# Minibinder mutations against a Vibrio phosphatase

The surface this binder covers, on a serine-threonine protein phosphatase from Vibrio ishigakensis, is formed mostly of loops and helices and mixes charged, polar and hydrophobic side chains. Every structure here is predicted, and every binding outcome is computed from the modelled interface rather than measured.

Target sequence: MKRLLLMMPLLMSCVATGSSQLEDIAELRWEKRVFVIHSGEPKDVIALLKQNSYEIDDRHITWFVISDGQLQSNHVGEISSSFTRTALNDYFDSDYGVVLIGKDGGIKHRQNELELNTLFNKIDAMPMRRSEMRSREI

Starting minibinder, 68 residues: DIFAEVIAALRQSGNPTLRRLGRRLLAVANEDTPEARRARRELMDQIPREMREQGMDPSALFRDERPQ

This is the structural model for those sequences.
């Protein structure tokens, strides 16, 4: 009885470390740039994103495609069930669109429909991105 | 790697508080755990606050802004 009670605090500590689910885009701050996409045509959007996965990974981009309350992403890891509603509430007002979020967490650009080359050009002009490219080319 | 550039700049600083923050960021820079990611995020938020308190402009290191 006493030995089982002492083990309960340790299990509570382990449970605390188990909450590694991504709950909010803000948790990616300083790690990733983010595309948040609300689309009625998710298959075409996701196909385009996957076709450009090298360029997306090279720019440290995590993307989220939301359609009819369903979420798809290139995020590695678990995503909280509340993430989609939070992202919709934070970045959209029931309209479709595309939002580019910088590593500092700020909204940098918006589009009505996904135009990848425009987003890559915006990112490549950012001072932090230009510094990343210089460091890697050595 | 943005952390490597910030670490390098802080380690070269003449300010001992900023150098210490650079060492702390280095210690967690390469771990892929929730705790390390949180620690890096907290340090990356703390560093520009400390720079401003010291009368320095952090925008040279922390610019992921739209071009003009």
């Amino acid at each position: 009885m006493k030995r089982l009670l002492l083990m309960m605090p340790l299990l509570m500590s382990c449970v605390a470390t188990g909450s590694s689910q991504l709950e909010d885009i803000a948790e990616l701050r300083w790690e990733k740039r983010v595309f948040v996409i609300h689309s009625g045509e998710p298959k075409d959007v996701i196909a385009l994103l996957k076709q450009n996965s090298y360029e997306i990974d090279d720019r440290h981009i995590t993307w989220f495609v939301i359609s009819d309350g369903q979420l798809q992403s290139n995020h590695v890891g678990e995503i909280s069930s509340s993430f989609t509603r939070t992202a919709l509430n934070d970045y959209f007002d029931s309209d479709y669109g595309v939002v580019l979020i910088g590593k500092d967490g700020g909204i940098k650009h918006r589009q009505n429909e996904l135009e990848l080359n425009t987003l890559f050009n915006k990112i490549d002009a950012m001072p932090m991105r230009r510094s990343e490219m210089r460091s890697r080319e050595i | 790697d943005i952390f490597a550039e910030v670490i390098a700049a802080l380690r070269q600083s003449g300010n001992p508080t900023l150098r210490r923050l650079g060492r702390r960021l280095l210690a967690v820079a390469n771990e892929d755990t929730p705790e390390a990611r949180r620690a890096r995020r907290e340090l990356m938020d703390q560093i520009p606050r400390e720079m401003r308190e010291q009368g320095m402009d952090p925008s040279a290191l922390f610019r992921d802004e739209r071009p003009q």

Each variant is made from the best design so far, called the incumbent, and compared with it. The first incumbent is the starting design, which has no reliable placement on the target.

1. Is predicted binding worse or better with M44F? Worse. An aromatic ring replaces a flexible methionine in the binder's third helix, but neither design docks convincingly, so contacts cannot explain the loss. The starting design stays.

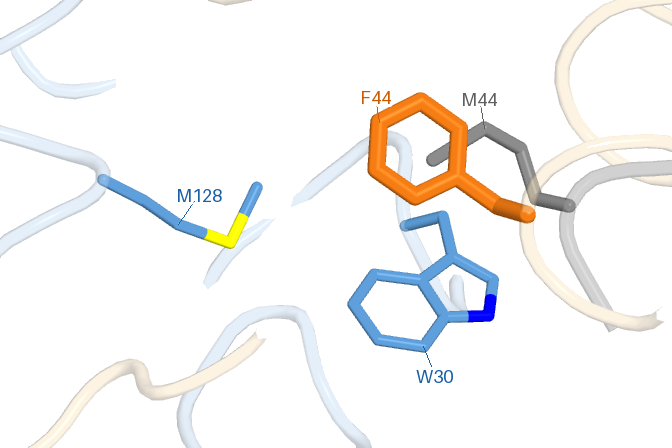
M44F near target Trp30 and Met128, with the old side chain gray, the new one orange and target residues blue. Only one of the repeated predictions is pictured each time, with dashes for its possible hydrogen bonds; the text follows the consensus of the predictions, so the two can differ.

2. Is F3N predicted to be beneficial, detrimental or neutral? Detrimental. The binder's first helix trades a hydrophobic ring for a small polar amide. Its position on the target remains uncertain, and the mutation is dropped.

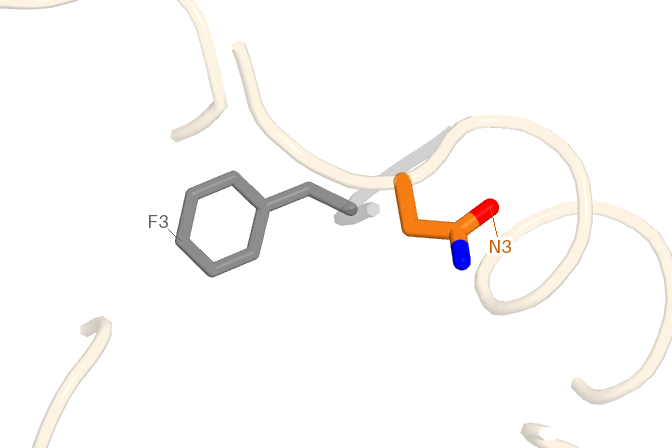
F3N, with the old binder laid onto the new pose and no target residue near enough to draw.

3. Is R37Y/D45Q expected to outperform the incumbent? No, it underperforms. Two charged residues in the binder's third helix become neutral, and there is still no dependable pose to interpret. Neither mutation can be blamed alone, and neither is kept.

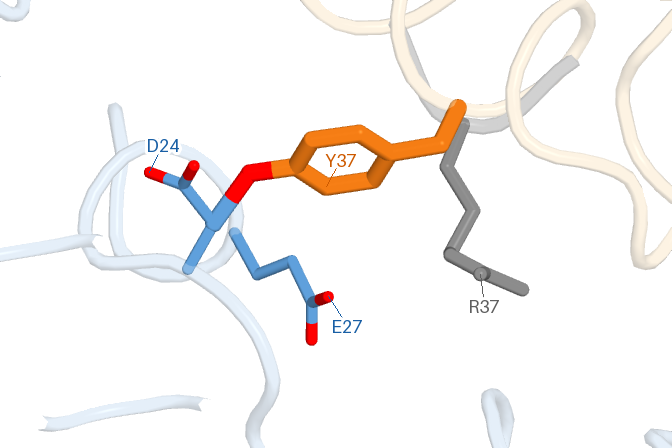
R37Y near target Asp24 and Glu27, with the old binder laid onto the new pose.

4. What is the computed verdict on F3S? Detrimental, so binder Phe3 stays. Serine, like asparagine, is small and polar, which suggests that this position prefers hydrophobic bulk, although no settled interface is available to show why.

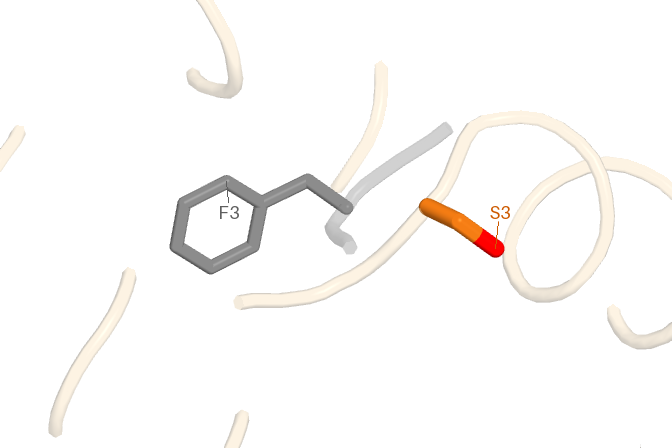
F3S, with the old binder overlaid on the new pose and no target residue within drawing range.

5. Does A60P/R66P make modelled binding worse or better? Far better, and this variant becomes the incumbent. The binder now has a defined pose. In its terminal loop, Pro66 rests against target Lys108, Lys122 and Met126, while Pro60 grazes target Pro127 and Ser131. Prolines restrict the backbone and may hold the loop in a suitable shape, and removing an arginine may ease the approach to the target's lysines. The two contributions cannot be separated.

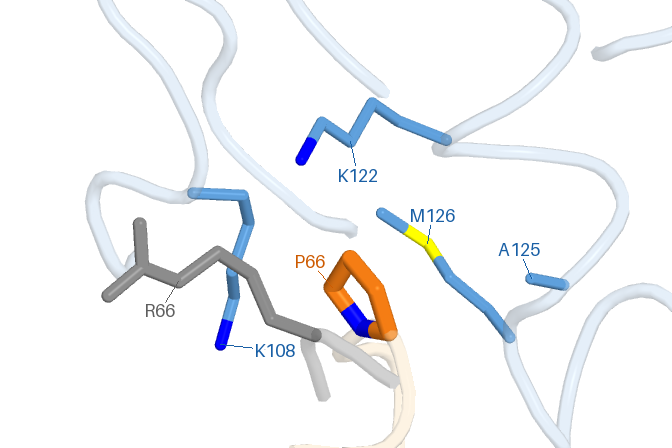
R66P with target Lys108, Lys122, Ala125 and Met126.

6. Does R63A help, harm or leave predicted binding unchanged? It leaves it about the same. Either residue in this binder loop lies against target Pro127 and makes a backbone-to-backbone hydrogen bond with target Met128, so the long side chain appears dispensable. Binder Glu5 also trades contact with target Ser135 for a hydrogen bond to Ser131. The incumbent stays.

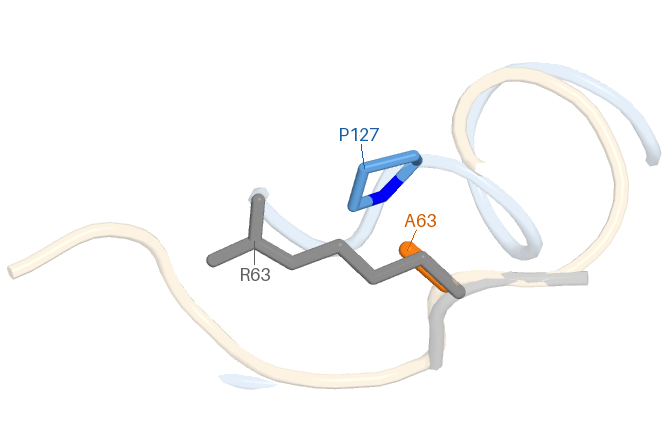
R63A beside target Pro127.

7. Does D64P beat the incumbent in predicted binding? No, it falls far behind and is discarded. Binder Asp64 forms a salt bridge with target Arg33 and nestles among target Gly102, Lys103, Met126 and Met128. It also hydrogen-bonds to the backbone of target Lys103, while its own backbone bonds to target Lys108. Proline has neither a carboxylate nor a backbone NH, and the pose becomes uncertain, probably because the loop loses an anchor.

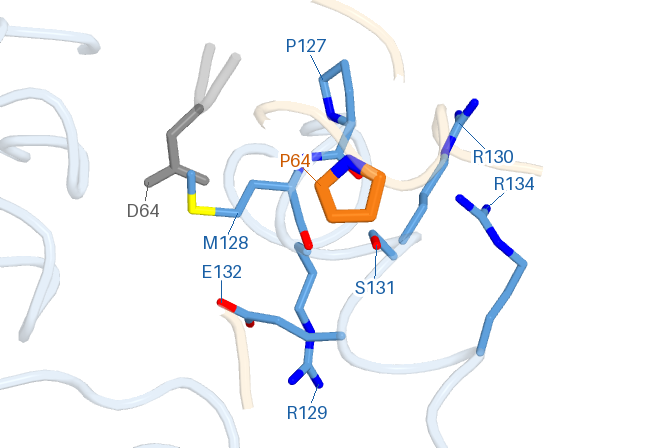
D64P laid onto the earlier design's pose, with target residues including Pro127, Met128 and Ser131.

8. How does F62L fare in the prediction? Much worse, so binder Phe62 stays. Its ring reaches from the loop to target Trp30, whereas leucine meets target Met128 instead. A new hydrogen bond from the backbone of binder Asp1 to target Ser135 does not compensate. Aromatic contact with the tryptophan seems hard to replace.

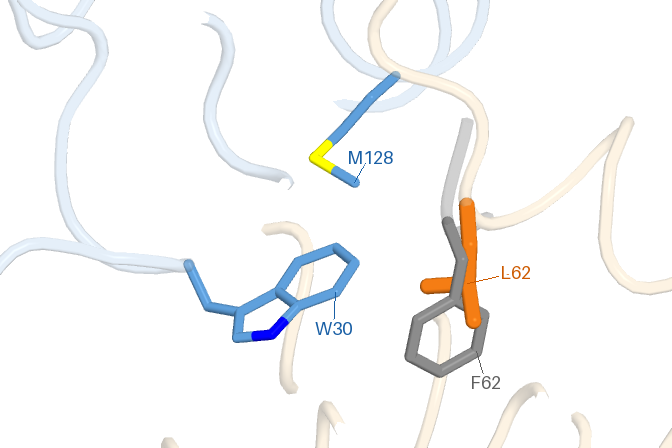
F62L with target Trp30 and Met128.

9. Is computed binding worse or better with S59T? Better, and the mutation is carried forward. Both serine and threonine only brush target Pro127, but the backbone of neighbouring binder Pro60 gains a hydrogen bond to target Ser131. The branched threonine may help by steering the loop.

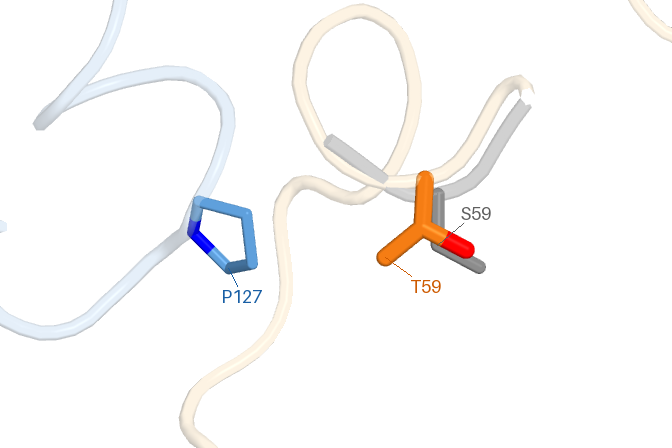
S59T beside target Pro127.

10. Is the predicted effect of R41D/P60M beneficial, detrimental or neutral? Detrimental, and the incumbent stays. In the third helix, binder Arg41 lies against target Glu27 and Arg29 and hydrogen-bonds to the Glu27 backbone. Aspartate removes the like-charge pairing with Arg29 but only skims that residue and Trp30. Also lost are the salt bridge from binder Arg40 to target Glu31, the hydrogen bond from binder Asp45 to target Trp30, and binder Glu5's contact with target Ser135. Binder Met60 packs against target Pro127 and Ser131 but gives up the backbone hydrogen bond, while binder Ile2 and Thr59 gain packing against target Trp30 and Pro127, respectively. The lost polar links plausibly outweigh the added packing, though neither mutation is tested alone.

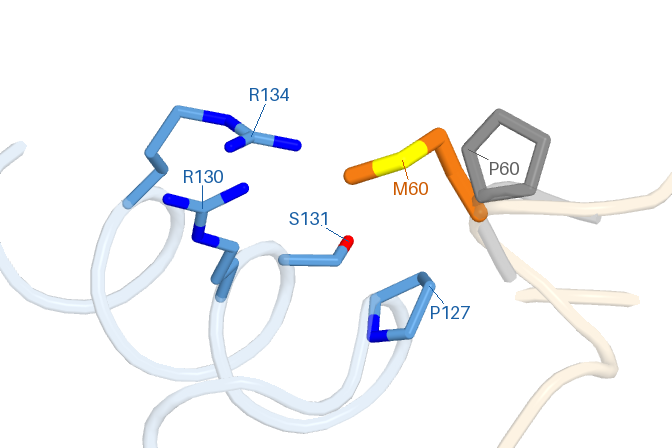
P60M with target Pro127, Arg130, Ser131 and Arg134.

11. Is E5L expected to bind better than the incumbent? Yes, and it takes over. In the binder's first helix, Glu5 contacts only target Ser135, whereas Leu5 spans target Ser131, Glu132 and Ser135. Binder Thr59 also settles against target Pro127. Leucine probably fits this target helix more closely while removing a negative charge near Glu132.

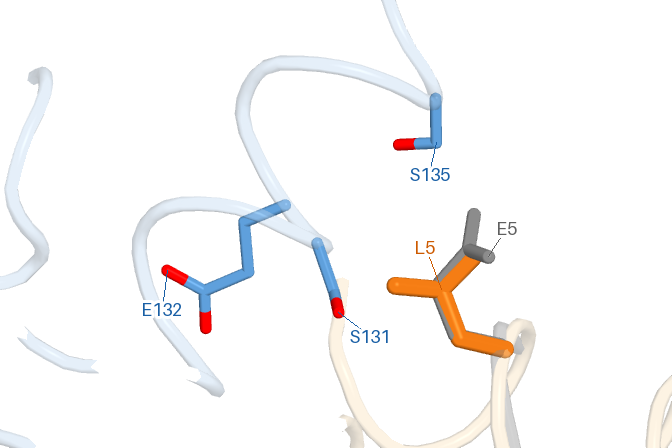
E5L with target Ser131, Glu132 and Ser135.

12. What is the modelled verdict on F3R/E65F? Strongly detrimental, and the pair is rejected. In the incumbent, binder Phe3 leans on target Trp30 and Glu31, and loop residue Glu65 forms a salt bridge with target Lys108. The variant puts charge in place of a ring and a ring in place of charge, and it no longer docks reliably. Either mutation or both could be responsible.

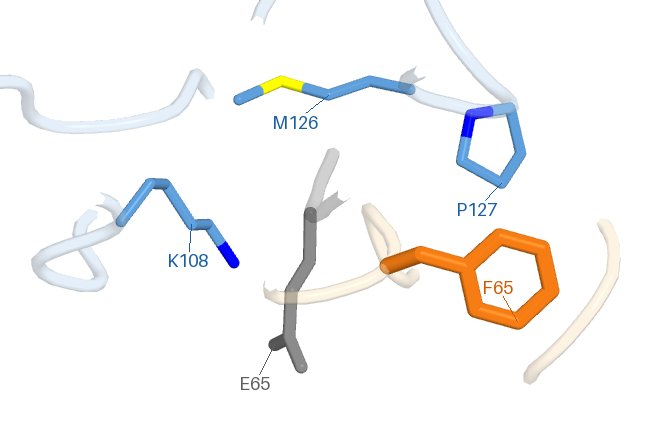
E65F with target Lys108, Met126 and Pro127.

13. Does G22A/E65S come out beneficial, detrimental or neutral in the prediction? Neutral, so the incumbent remains. Binder position 22, in the second helix, has no lasting target contact with either residue. Binder Ser65 still touches target Lys108, with a hydrogen bond replacing the salt bridge, and puts no negative charge beside target Asp104. Those effects may cancel. The close approach of binder Arg41 to the like charge of target Arg29 also disappears.

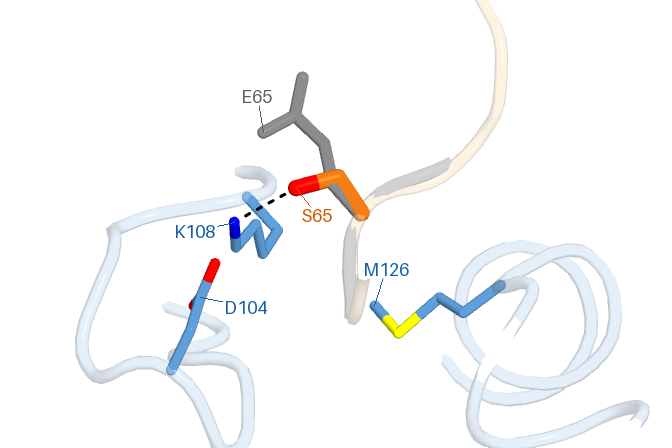
E65S with target Asp104, Lys108 and Met126.

14. Does R37A outperform the incumbent in computed binding? No, it does far worse and is dropped. Binder Arg37, in the third helix, only grazes target Ser20 and Glu31, and alanine still grazes Glu31. Binder Pro66 loses contact with target Lys108, but these modest changes do not explain so large a decline.

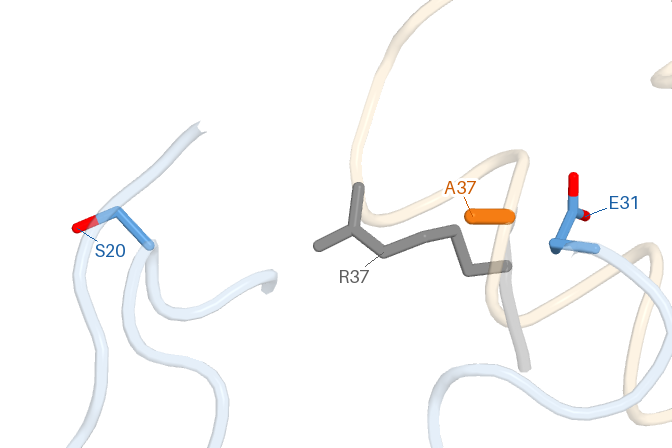
R37A with target Ser20 and Glu31.

15. Is predicted binding worse or better with F3L/T59V? Worse, and neither mutation is kept. Binder Leu3 fails to maintain the ring's contacts with target Trp30 and Glu31. Binder Val59, shaped like threonine but lacking its hydroxyl, has only a light touch on target Pro127. Both conservative swaps lose packing, so either may contribute.

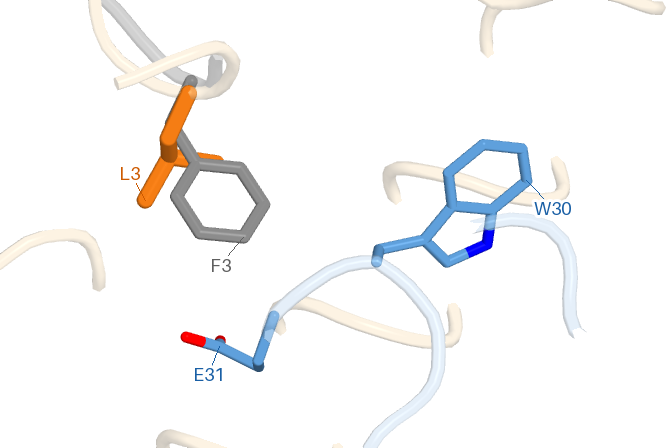
F3L with target Trp30 and Glu31.

16. Is R63N expected to help, harm or make little difference? It makes little difference, and the incumbent stays. Asparagine preserves the contact with target Pro127 and the backbone hydrogen bond with target Met128, although binder Asp64 loses its packing against target Arg33. As with alanine, position 63 seems to work mainly through its backbone.

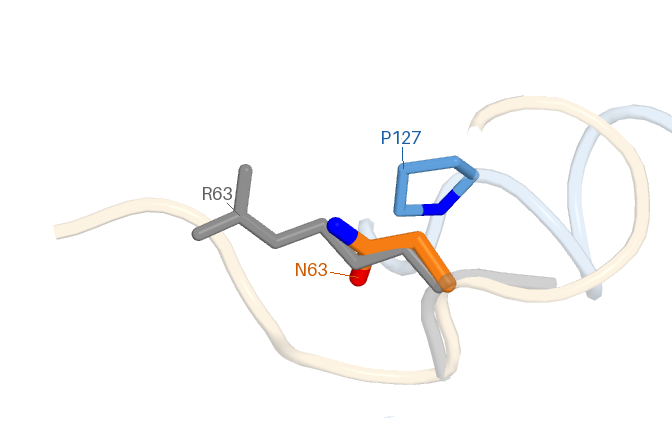
R63N beside target Pro127.

17. What is the predicted verdict on R19Q/E65S? Neutral, and the pair is not adopted. Neither arginine nor glutamine at binder position 19, in the second helix, engages the target consistently. Binder Ser65 again hydrogen-bonds to target Lys108, suggesting that a small polar residue can stand in for glutamate.

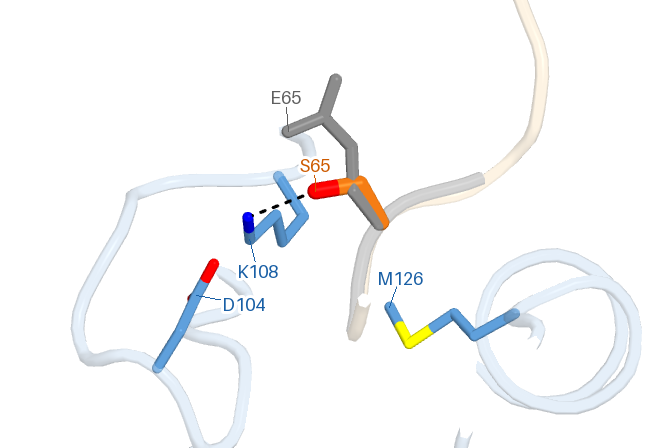
E65S shown near target Asp104, Lys108 and Met126.

The best design overall carries E5L/S59T/A60P/R66P. It has a confidently modelled interface and is predicted to bind far better than the start.

Final sequence: DIFALVIAALRQSGNPTLRRLGRRLLAVANEDTPEARRARRELMDQIPREMREQGMDPTPLFRDEPPQ

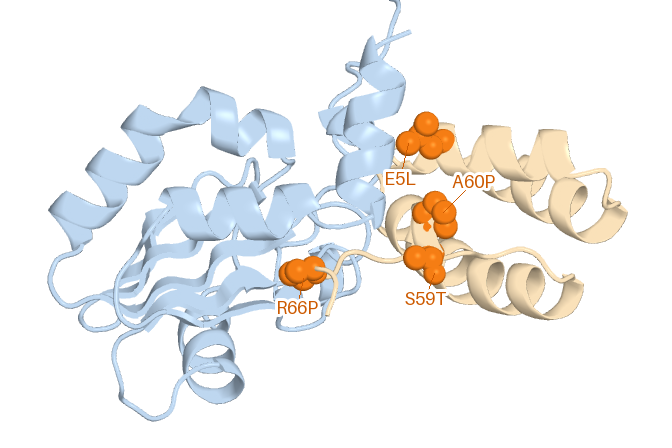
The whole final complex, with the target pale blue, the binder pale orange and side chains that differ from the start as orange spheres.

The predictions favor a binder whose terminal loop lies along target Met126 to Ser131 and reaches target Arg33 and Lys108. In that loop they favor Asp64 for its salt bridge and hydrogen bonds, threonine at 59, and prolines at 60 and 66, introduced as a pair. Binder position 63 tolerates alanine or asparagine, and position 65 accepts glutamate or serine as a partner for target Lys108.

Around target Trp30, the favored binder offers aromatic rings at 3 and 62, accompanied by Met44. Its Arg40, Arg41 and Asp45 make polar links to target Glu31, Glu27 and Arg29, respectively, and its hydrophobic Leu5 covers the target helix around Glu132. Binder Arg37 is also preferred, for reasons the contacts leave unclear.

The predictions argue most clearly against proline at binder position 64, leucine at 62, alanine at 37 and small polar residues at 3. Reversing the charge at 41 and placing a ring at 65 also look risky, though each is seen only alongside another mutation.